A tryptophan on a β-strand is the landmark of this site on the single-stranded DNA-binding protein from Staphylococcaceae, targeted here by a three-helix minibinder. The structures and all effects on binding are computed, not measured.

Target sequence: MDLNKVIITGYLANEHSFKEIEKGDKKQKVLNNVVLINGYNEKTTSIRITAWNKYANALNNGTVKGSRVLIEGSWEVNQREVNGQTYYNNYLLVQNVTFLENKQTFESKKSKLESEKDPFGNIAAGKDTIYDMPENLGNNNEEDLPY

Starting binder: DEEEREFERAFVLVMGGFEFVAARVKNREGLAAMLRRFERLLKQSETAQDFYDFFDALMEWFRSQ

A model of the two together, with the target as the first chain:
Amino acid sequence: MDLNKVIITGYLANEHSFKEIEKGDKKQKVLNNVVLINGYNEKTTSIRITAWNKYANALNNGTVKGSRVLIEGSWEVNQREVNGQTYYNNYLLVQNVTFLENKQTFESKKSKLESEKDPFGNIAAGKDTIYDMPENLGNNNEEDLPY
Amino acid sequence: DEEEREFERAFVLVMGGFEFVAARVKNREGLAAMLRRFERLLKQSETAQDFYDFFDALMEWFRSQ
Repeated sequence: MDLNKVIITGYLANEHSFKEIEKGDKKQKVLNNVVLINGYNEKTTSIRITAWNKYANALNNGTVKGSRVLIEGSWEVNQREVNGQTYYNNYLLVQNVTFLENKQTFESKKSKLESEKDPFGNIAAGKDTIYDMPENLGNNNEEDLPY
Repeated sequence: DEEEREFERAFVLVMGGFEFVAARVKNREGLAAMLRRFERLLKQSETAQDFYDFFDALMEWFRSQ
């Protein structure tokens, strides 16, 4: 049995696509997003990720657009031919998530994104006295758990 | 379960199809109509074939644009 393991770090590019699928009486949760990997010489690599059920919940509850994460998974090659034309959809199937930011950083990023959706939310966001985490700036190795 | 994995792969194929089409098509009204069809399918899907059939329809629609 061959090994298929991909391990990446990066930032979530988008708001989560978080959906429920109803298959008969069963419900499944699925999350889709993109991880941006900053490489050498300002190169950026985009990796599509898909997470199911508990990993979908973990990402949806513990991360937002711009969150820094470590993802472990398998590389999935998905292709289908339609009228002689082949379409590819390759992605990383999430098998483990490690949050690389502490809870305070997550809450700060979450609050900022929520205020940007509300034209009057800037006042409310300024009221949220989240500890500024300068001691965490540029050092994300202190995140053990998302909360 | 092999049937469950095939169902999951078929769903992800459709999501990739929408990403591919959304980056290339100008007809946003038609794309929105396809998205509404997909959302209905998510509430009544039964097999991977439901998603494969939808993917084929999406790509055929795209090629006609």

Each step mutates the template, meaning the best binder so far. Mutations are always in the binder, and target residues are marked as such.

Problem: Gly16, in helix 1, only grazes target Asn89, while Ser45, in the loop after helix 2, hydrogen-bonds to the backbone of target Glu22. Where does Gly16→His with Ser45→His stand relative to the starting template?

Solution: Far behind it in predicted binding. The variant cannot be placed on the target with confidence. A histidine ring may be too bulky at either position, but the two effects cannot be separated.

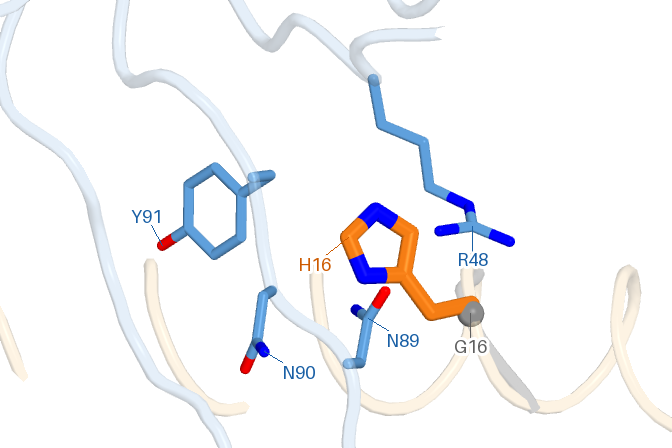
Gly16→His overlaid on the template's pose, with the old residue gray, the new one orange, and target Arg48, Asn89, Asn90 and Tyr91 blue. Here and below, any dashes link polar atoms that lie close in one sampled model; the discussion ignores those that don't recur across predictions.

Problem: Phe11, in helix 1, rests against target Ile21, Val30 and Trp52. Ser45 bonds to target Glu22, and Tyr52, in helix 3, lies against target Arg80. Is the combination of Phe11→Tyr, Ser45→Tyr and Tyr52→Glu affinity-enhancing, affinity-reducing or neutral?

Solution: Strongly affinity-reducing, as modelled, with no reliable binding geometry. Burying a hydroxyl in the hydrophobic patch, crowding the loop or removing the ring beside target Arg80 could each be responsible.

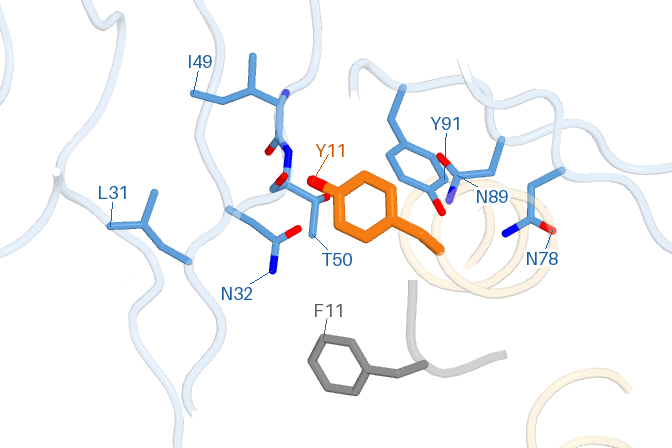
Phe11→Tyr overlaid on the template's pose, with target residues including Asn32, Thr50 and Tyr91.

Problem: Glu8, in helix 1, leans on target Trp52, while Ser45 and Tyr52 meet target Glu22 and Arg80 respectively. Do Glu8→Gln, Ser45→Gln and Tyr52→Phe together strengthen, weaken or preserve binding?

Solution: They roughly preserve it, by this prediction, and the template stays. Gln8 keeps target Trp52 and adds a hydrogen bond to target Gln28, and Phe52 still covers target Arg80. Gln45 loses steady contact, and binder Glu4 and Arg9 lose their salt bridges, so gains and losses may cancel.

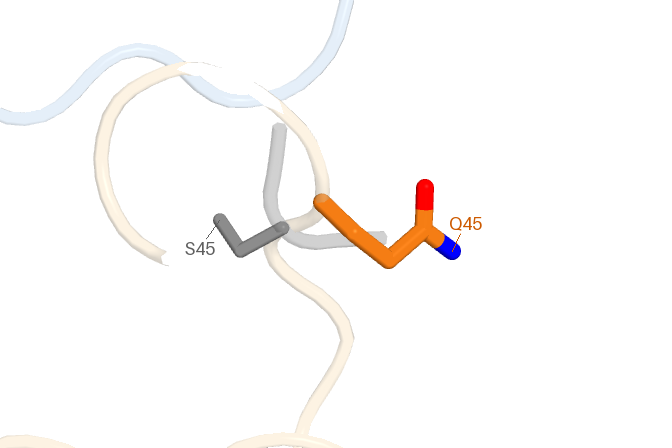
Ser45→Gln, with the old binder overlaid on the new pose and no target residue near enough to draw.

Problem: Glu8 touches target Trp52, and the binder's Tyr52 touches target Arg80. Does Glu8→Asp with Tyr52→Arg reduce binding?

Solution: Yes, predicted binding falls sharply, and no dependable pose emerges. The new arginine may repel target Arg80, and aspartate may be too short to lie well against the tryptophan.

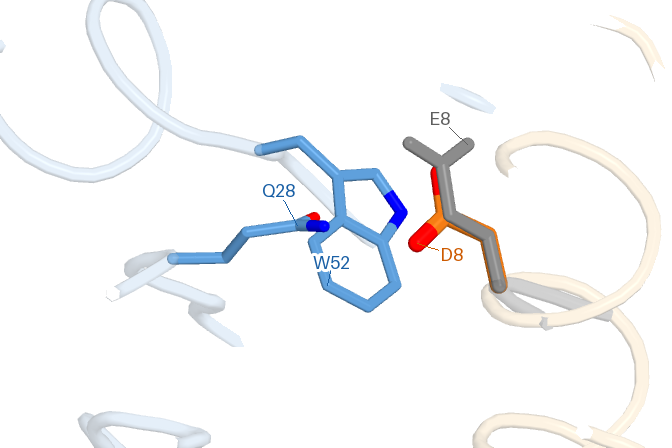
Glu8→Asp overlaid on the template's pose, beside target Gln28 and Trp52.

Problem: Arg63, near the end of helix 3, only brushes target Gln85 and Tyr87. What does Arg63→Gln do to binding?

Solution: It strengthens predicted binding, and the variant becomes the template. The binder shifts, and Gln63 hydrogen-bonds to the target at Asn83, Tyr87 and the Val82 backbone. A shorter, neutral amide that both donates and accepts hydrogen bonds probably suits this polar turn better.

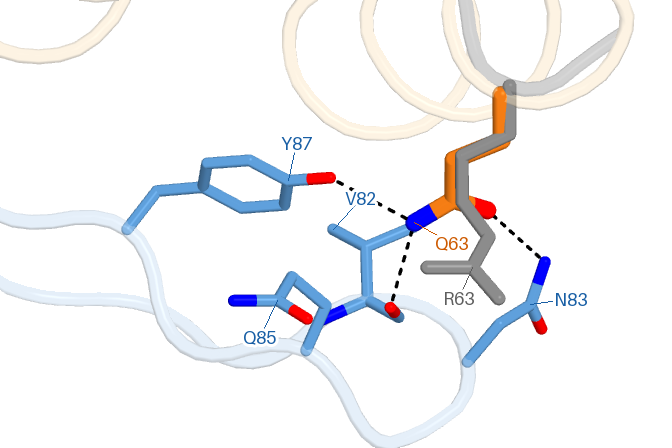
Arg63→Gln among target Val82, Asn83, Gln85 and Tyr87, with the old binder overlaid on the new pose.

Problem: Arg36, in helix 2, has no lasting target contact. Ser45 now bonds to the backbone of target Gly24 as well as Glu22. Where does Arg36→Lys with Ser45→Thr stand against the template?

Solution: Ahead in predicted binding, so both mutations are carried forward. In an adjusted pose, Thr45 keeps those bonds, pairs its backbone with that of target Glu22 and presses on target Ile21, which binder Phe51 also reaches. Threonine's extra methyl group plausibly adds packing while the hydroxyl keeps its role, though Lys36 may contribute.

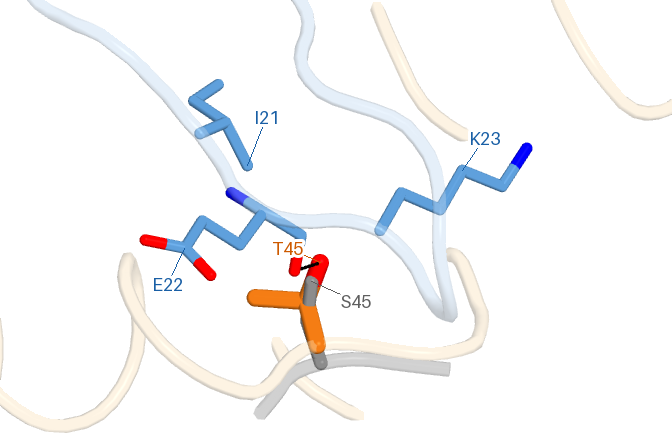
Ser45→Thr beside target Ile21, Glu22 and Lys23.

Problem: Phe11 sits among target Ile21, Val30 and Trp52. Is Phe11→Asn affinity-enhancing, affinity-reducing or neutral?

Solution: Affinity-reducing, as computed. Asn11 still meets target Ile21 and Trp52 but no longer reaches Val30. A small polar amide is probably a poor filler for this hydrophobic patch.

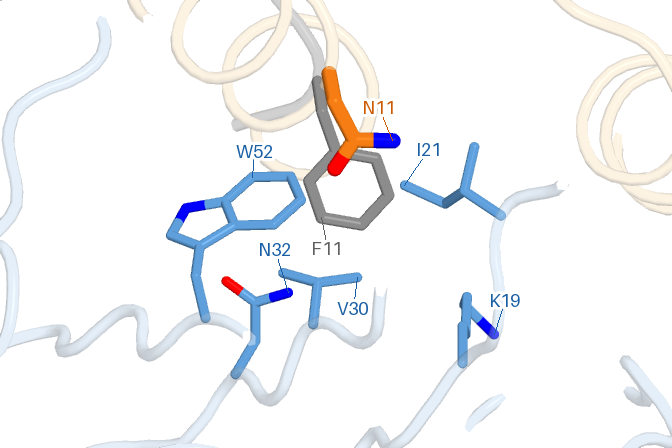
Phe11→Asn with target residues including Ile21, Val30 and Trp52.

Problem: Thr45 rests on target Ile21 and bonds to the backbone of target Glu22 and Gly24. Does Thr45→Gly strengthen, weaken or preserve binding?

Solution: It weakens it greatly, by this prediction. Gly45 only skims target Glu22 and Gly24, and binder Phe51 leaves target Ile21. Even the backbone bonds disappear, suggesting that threonine also holds the loop in shape.

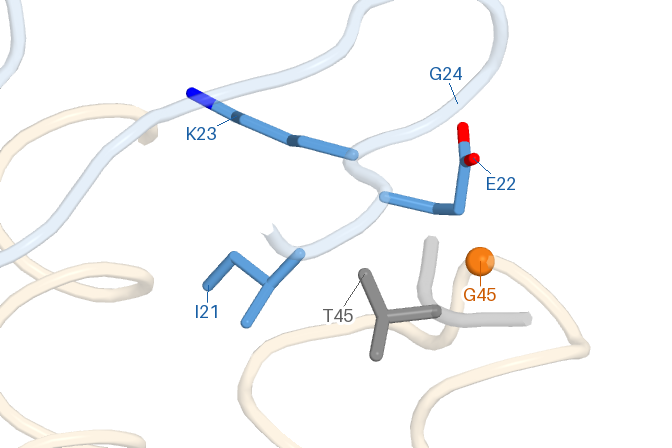
Thr45→Gly beside target Ile21, Glu22, Lys23 and Gly24.

Problem: Phe7, in helix 1, lies against target Ile21 and Lys23, while Ala32 and Lys36, in helix 2, have no persistent target partner. Do Phe7→Ala, Ala32→Gln and Lys36→Tyr together reduce binding?

Solution: Yes, they are predicted to reduce it. None of the new residues holds a target contact, the pose moves, and binder Glu4 loses its salt bridge to target Lys23. The missing phenyl ring is the likeliest cause, though it is not tested alone.

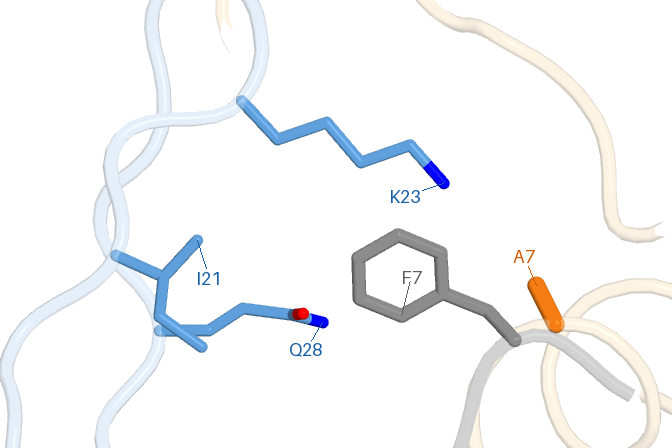
Phe7→Ala beside target Ile21, Lys23 and Gln28.

Problem: Glu8 touches target Trp52, Met15 in helix 1 touches target Lys19 and Tyr131, and Gln63 bonds to target Val82, Asn83 and Tyr87. What do Glu8→Val, Met15→Val and Gln63→Ile do to binding?

Solution: They weaken modelled binding severely. In a shifted pose, Val8 meets target Trp52 and Tyr91, Val15 switches to target Met133, and binder Phe11 comes off the tryptophan. Ile63 cannot make glutamine's hydrogen bonds, which probably explains part of the loss. These β-branched residues may also destabilize the helices.

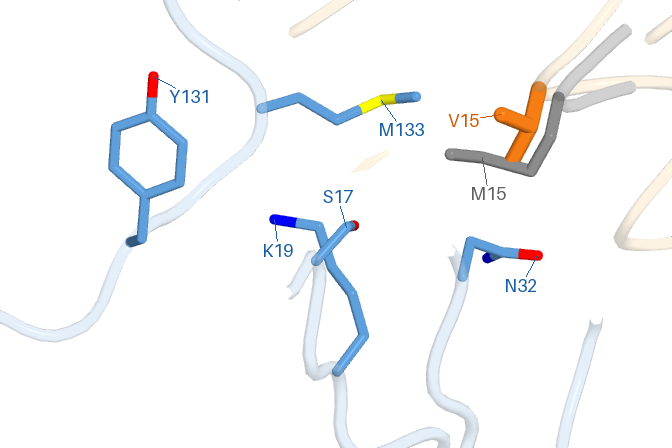
Met15→Val with target residues including Lys19, Tyr131 and Met133.

Problem: Glu4, early in helix 1, forms a salt bridge with target Lys23 and a hydrogen bond with target Gln28. Thr45 holds target Ile21, Glu22 and Gly24. Where does Glu4→Ile with Thr45→Ser stand against the template?

Solution: Far behind in computed binding. Ile4 finds no stable partner, and Ser45 retains only its hydrogen bond to the backbone of target Glu22. Both mutations loosen the hold on the same stretch of target, so their costs may add up.

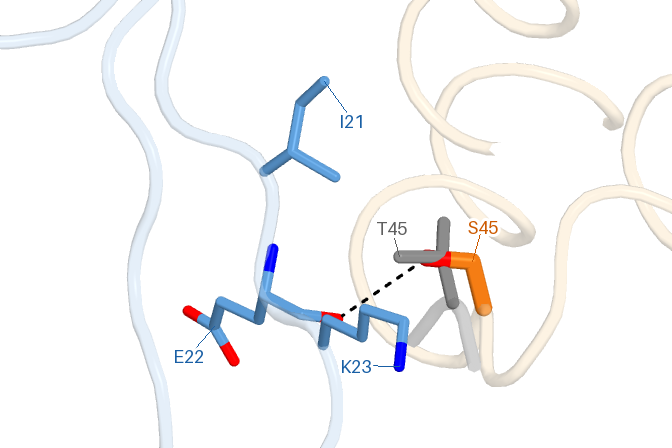
Thr45→Ser beside target Ile21, Glu22 and Lys23.

Problem: Glu8 lies against target Trp52. Is Glu8→Asn alone affinity-enhancing, affinity-reducing or neutral?

Solution: Affinity-reducing, in the prediction. Asn8 keeps the tryptophan contact and bonds to target Gln28, but the binder moves and its Glu4 loses both target Lys23 and Gln28. Glutamine makes the same contacts as asparagine in an earlier, neutral combination, so the shorter reach may be the trouble.

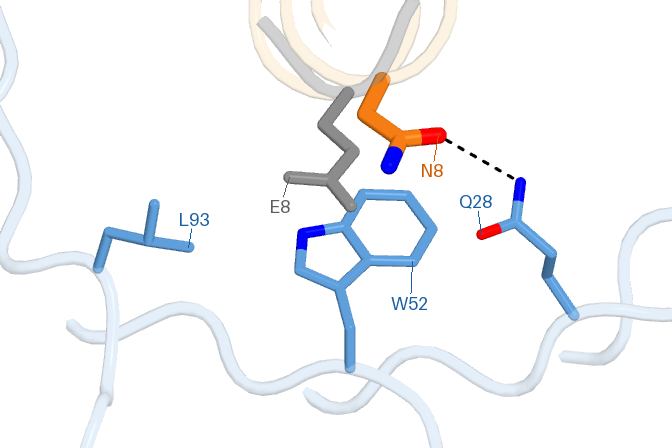
Glu8→Asn beside target Gln28, Trp52 and Leu93.

Problem: Binder Arg28, in helix 2, makes no regular target contact, whereas Thr45 engages target Ile21, Glu22 and Gly24. Does Arg28→Lys with Thr45→Gly strengthen, weaken or preserve binding?

Solution: It weakens it, by this computed estimate. Neither new residue engages the target, and binder Phe51 again leaves target Ile21. Glycine is the probable cause, given its effect alone. The contacts do not explain why the loss is milder here.

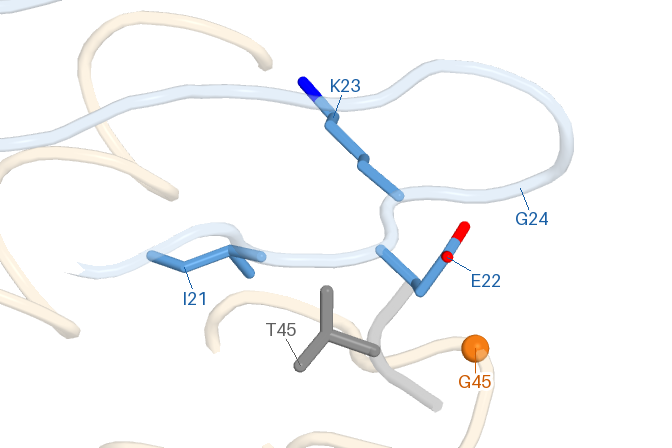
Thr45→Gly with target Ile21, Glu22, Lys23 and Gly24.

Problem: Phe11 contacts target Ile21, Val30 and Trp52. Phe18, in helix 1, has no steady target partner, and Lys43, in helix 2, grazes target Glu22. Do Phe11→Trp, Phe18→Trp and Lys43→Ile together reduce binding?

Solution: Yes, the predicted reduction is large. The mutated positions keep much the same contacts, but binder Glu4, Phe7 and Glu19 lose target Gln28, Ile21 and Arg48 respectively. The larger ring at position 11 may push its neighbours out of place, although the other mutations could share the blame.

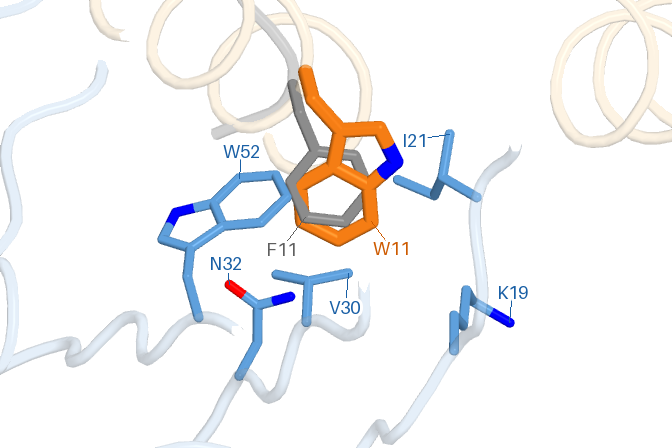
Phe11→Trp with target residues including Ile21, Val30 and Trp52.

Problem: Phe18 and Leu35, the latter in helix 2, make no sustained target contact, and loop residue Glu46 only brushes target Lys23. What do Phe18→Leu, Leu35→Glu and Glu46→Pro do to binding?

Solution: They strengthen predicted binding, and all three enter the template. The pose changes, Pro46 settles on target Ile21, and binder Leu42 and Thr45 gain packing against target Lys19 and Lys23 respectively. Proline may stiffen the loop while adding hydrophobic contact. Leu18 and Glu35 remain without steady partners, but indirect effects cannot be excluded.

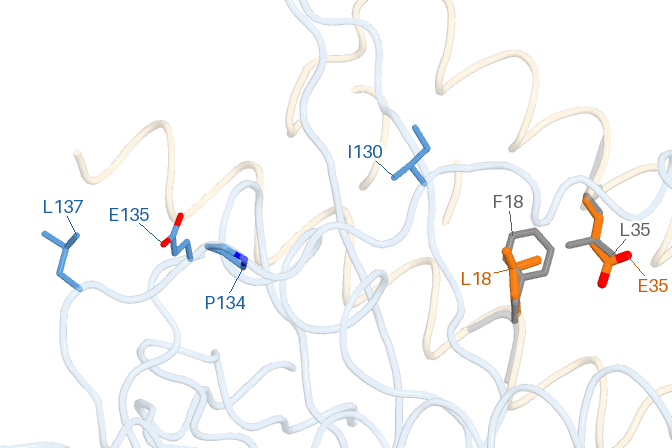
Leu35→Glu and Phe18→Leu, with target Ile130, Pro134, Glu135 and Leu137.

Problem: Leu42, in helix 2, touches target Lys19 and Ile21 and pairs backbones with target Glu22. Pro46 also rests on target Ile21. Where does Leu42→Val with Pro46→Lys stand against the template?

Solution: Behind it in modelled binding. Val42 keeps its other contacts but loses target Lys19, whose salt bridge to binder Glu39 also goes. Lys46 trades its packing for a hydrogen bond to the backbone of target Glu22. Less hydrophobic cover and a looser loop could both contribute.

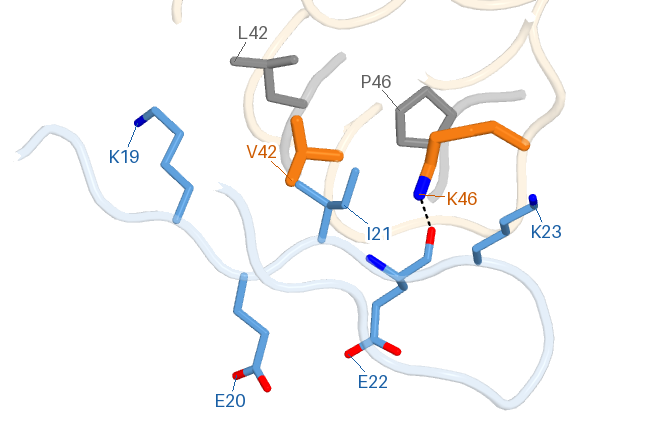
Leu42→Val and Pro46→Lys along the target strand from Lys19 to Lys23.

Problem: Glu8 still leans on target Trp52. Is Glu8→Phe affinity-enhancing, affinity-reducing or neutral?

Solution: Affinity-reducing, as predicted. Phe8 reaches widely, touching target Lys23, Gln28, Trp52, Pro146 and Tyr147. Yet binder Leu42 loses target Lys19 and Ile21, and binder Val12 trades target Thr50 for Trp52. The ring seems to gain local contact at the expense of packing elsewhere.

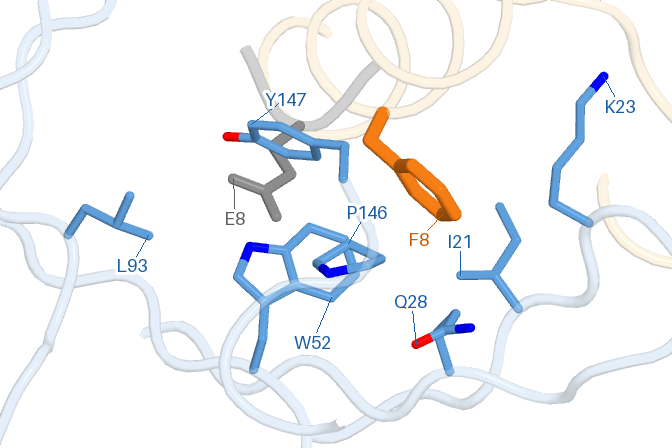
Glu8→Phe with target residues including Lys23, Gln28, Trp52 and Tyr147.

The best design overall carries Phe18→Leu, Leu35→Glu, Arg36→Lys, Ser45→Thr, Glu46→Pro and Arg63→Gln. It is predicted to bind far better than the start, with a confidently modelled interface.

Final binder: DEEEREFERAFVLVMGGLEFVAARVKNREGLAAMEKRFERLLKQTPTAQDFYDFFDALMEWFQSQ

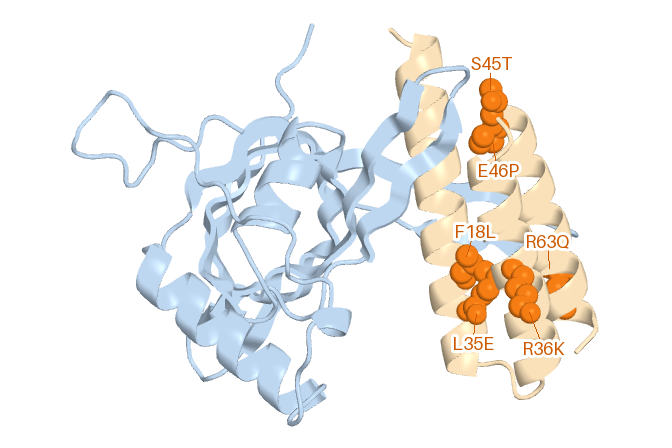
The final complex, with the target pale blue, the binder pale orange and the side chains that differ from the start as orange spheres.

The predictions favor a binder that covers the target's Ile21, Val30 and Trp52 with well-fitted hydrophobic side chains: phenylalanines at 7 and 11, supported by Leu42 and Pro46. They favor threonine at 45, bonding to the target backbone around Glu22, and glutamine at 63, bonding to the turn around target Asn83. Binder position 52 appears to want an aromatic ring against target Arg80. Position 4 appears to want glutamate for target Lys23, and position 8 a side chain the length of glutamate or glutamine.

The predictions disfavor glycine at 45, asparagine at 11, and asparagine or phenylalanine at 8. With less certainty, because these appear only in combinations, they also disfavor larger rings at 11, charge at 52, bulk at 16 and a nonpolar residue at 63. Against this target, a new contact seems most useful when it leaves the binder's hold around target Ile21 intact.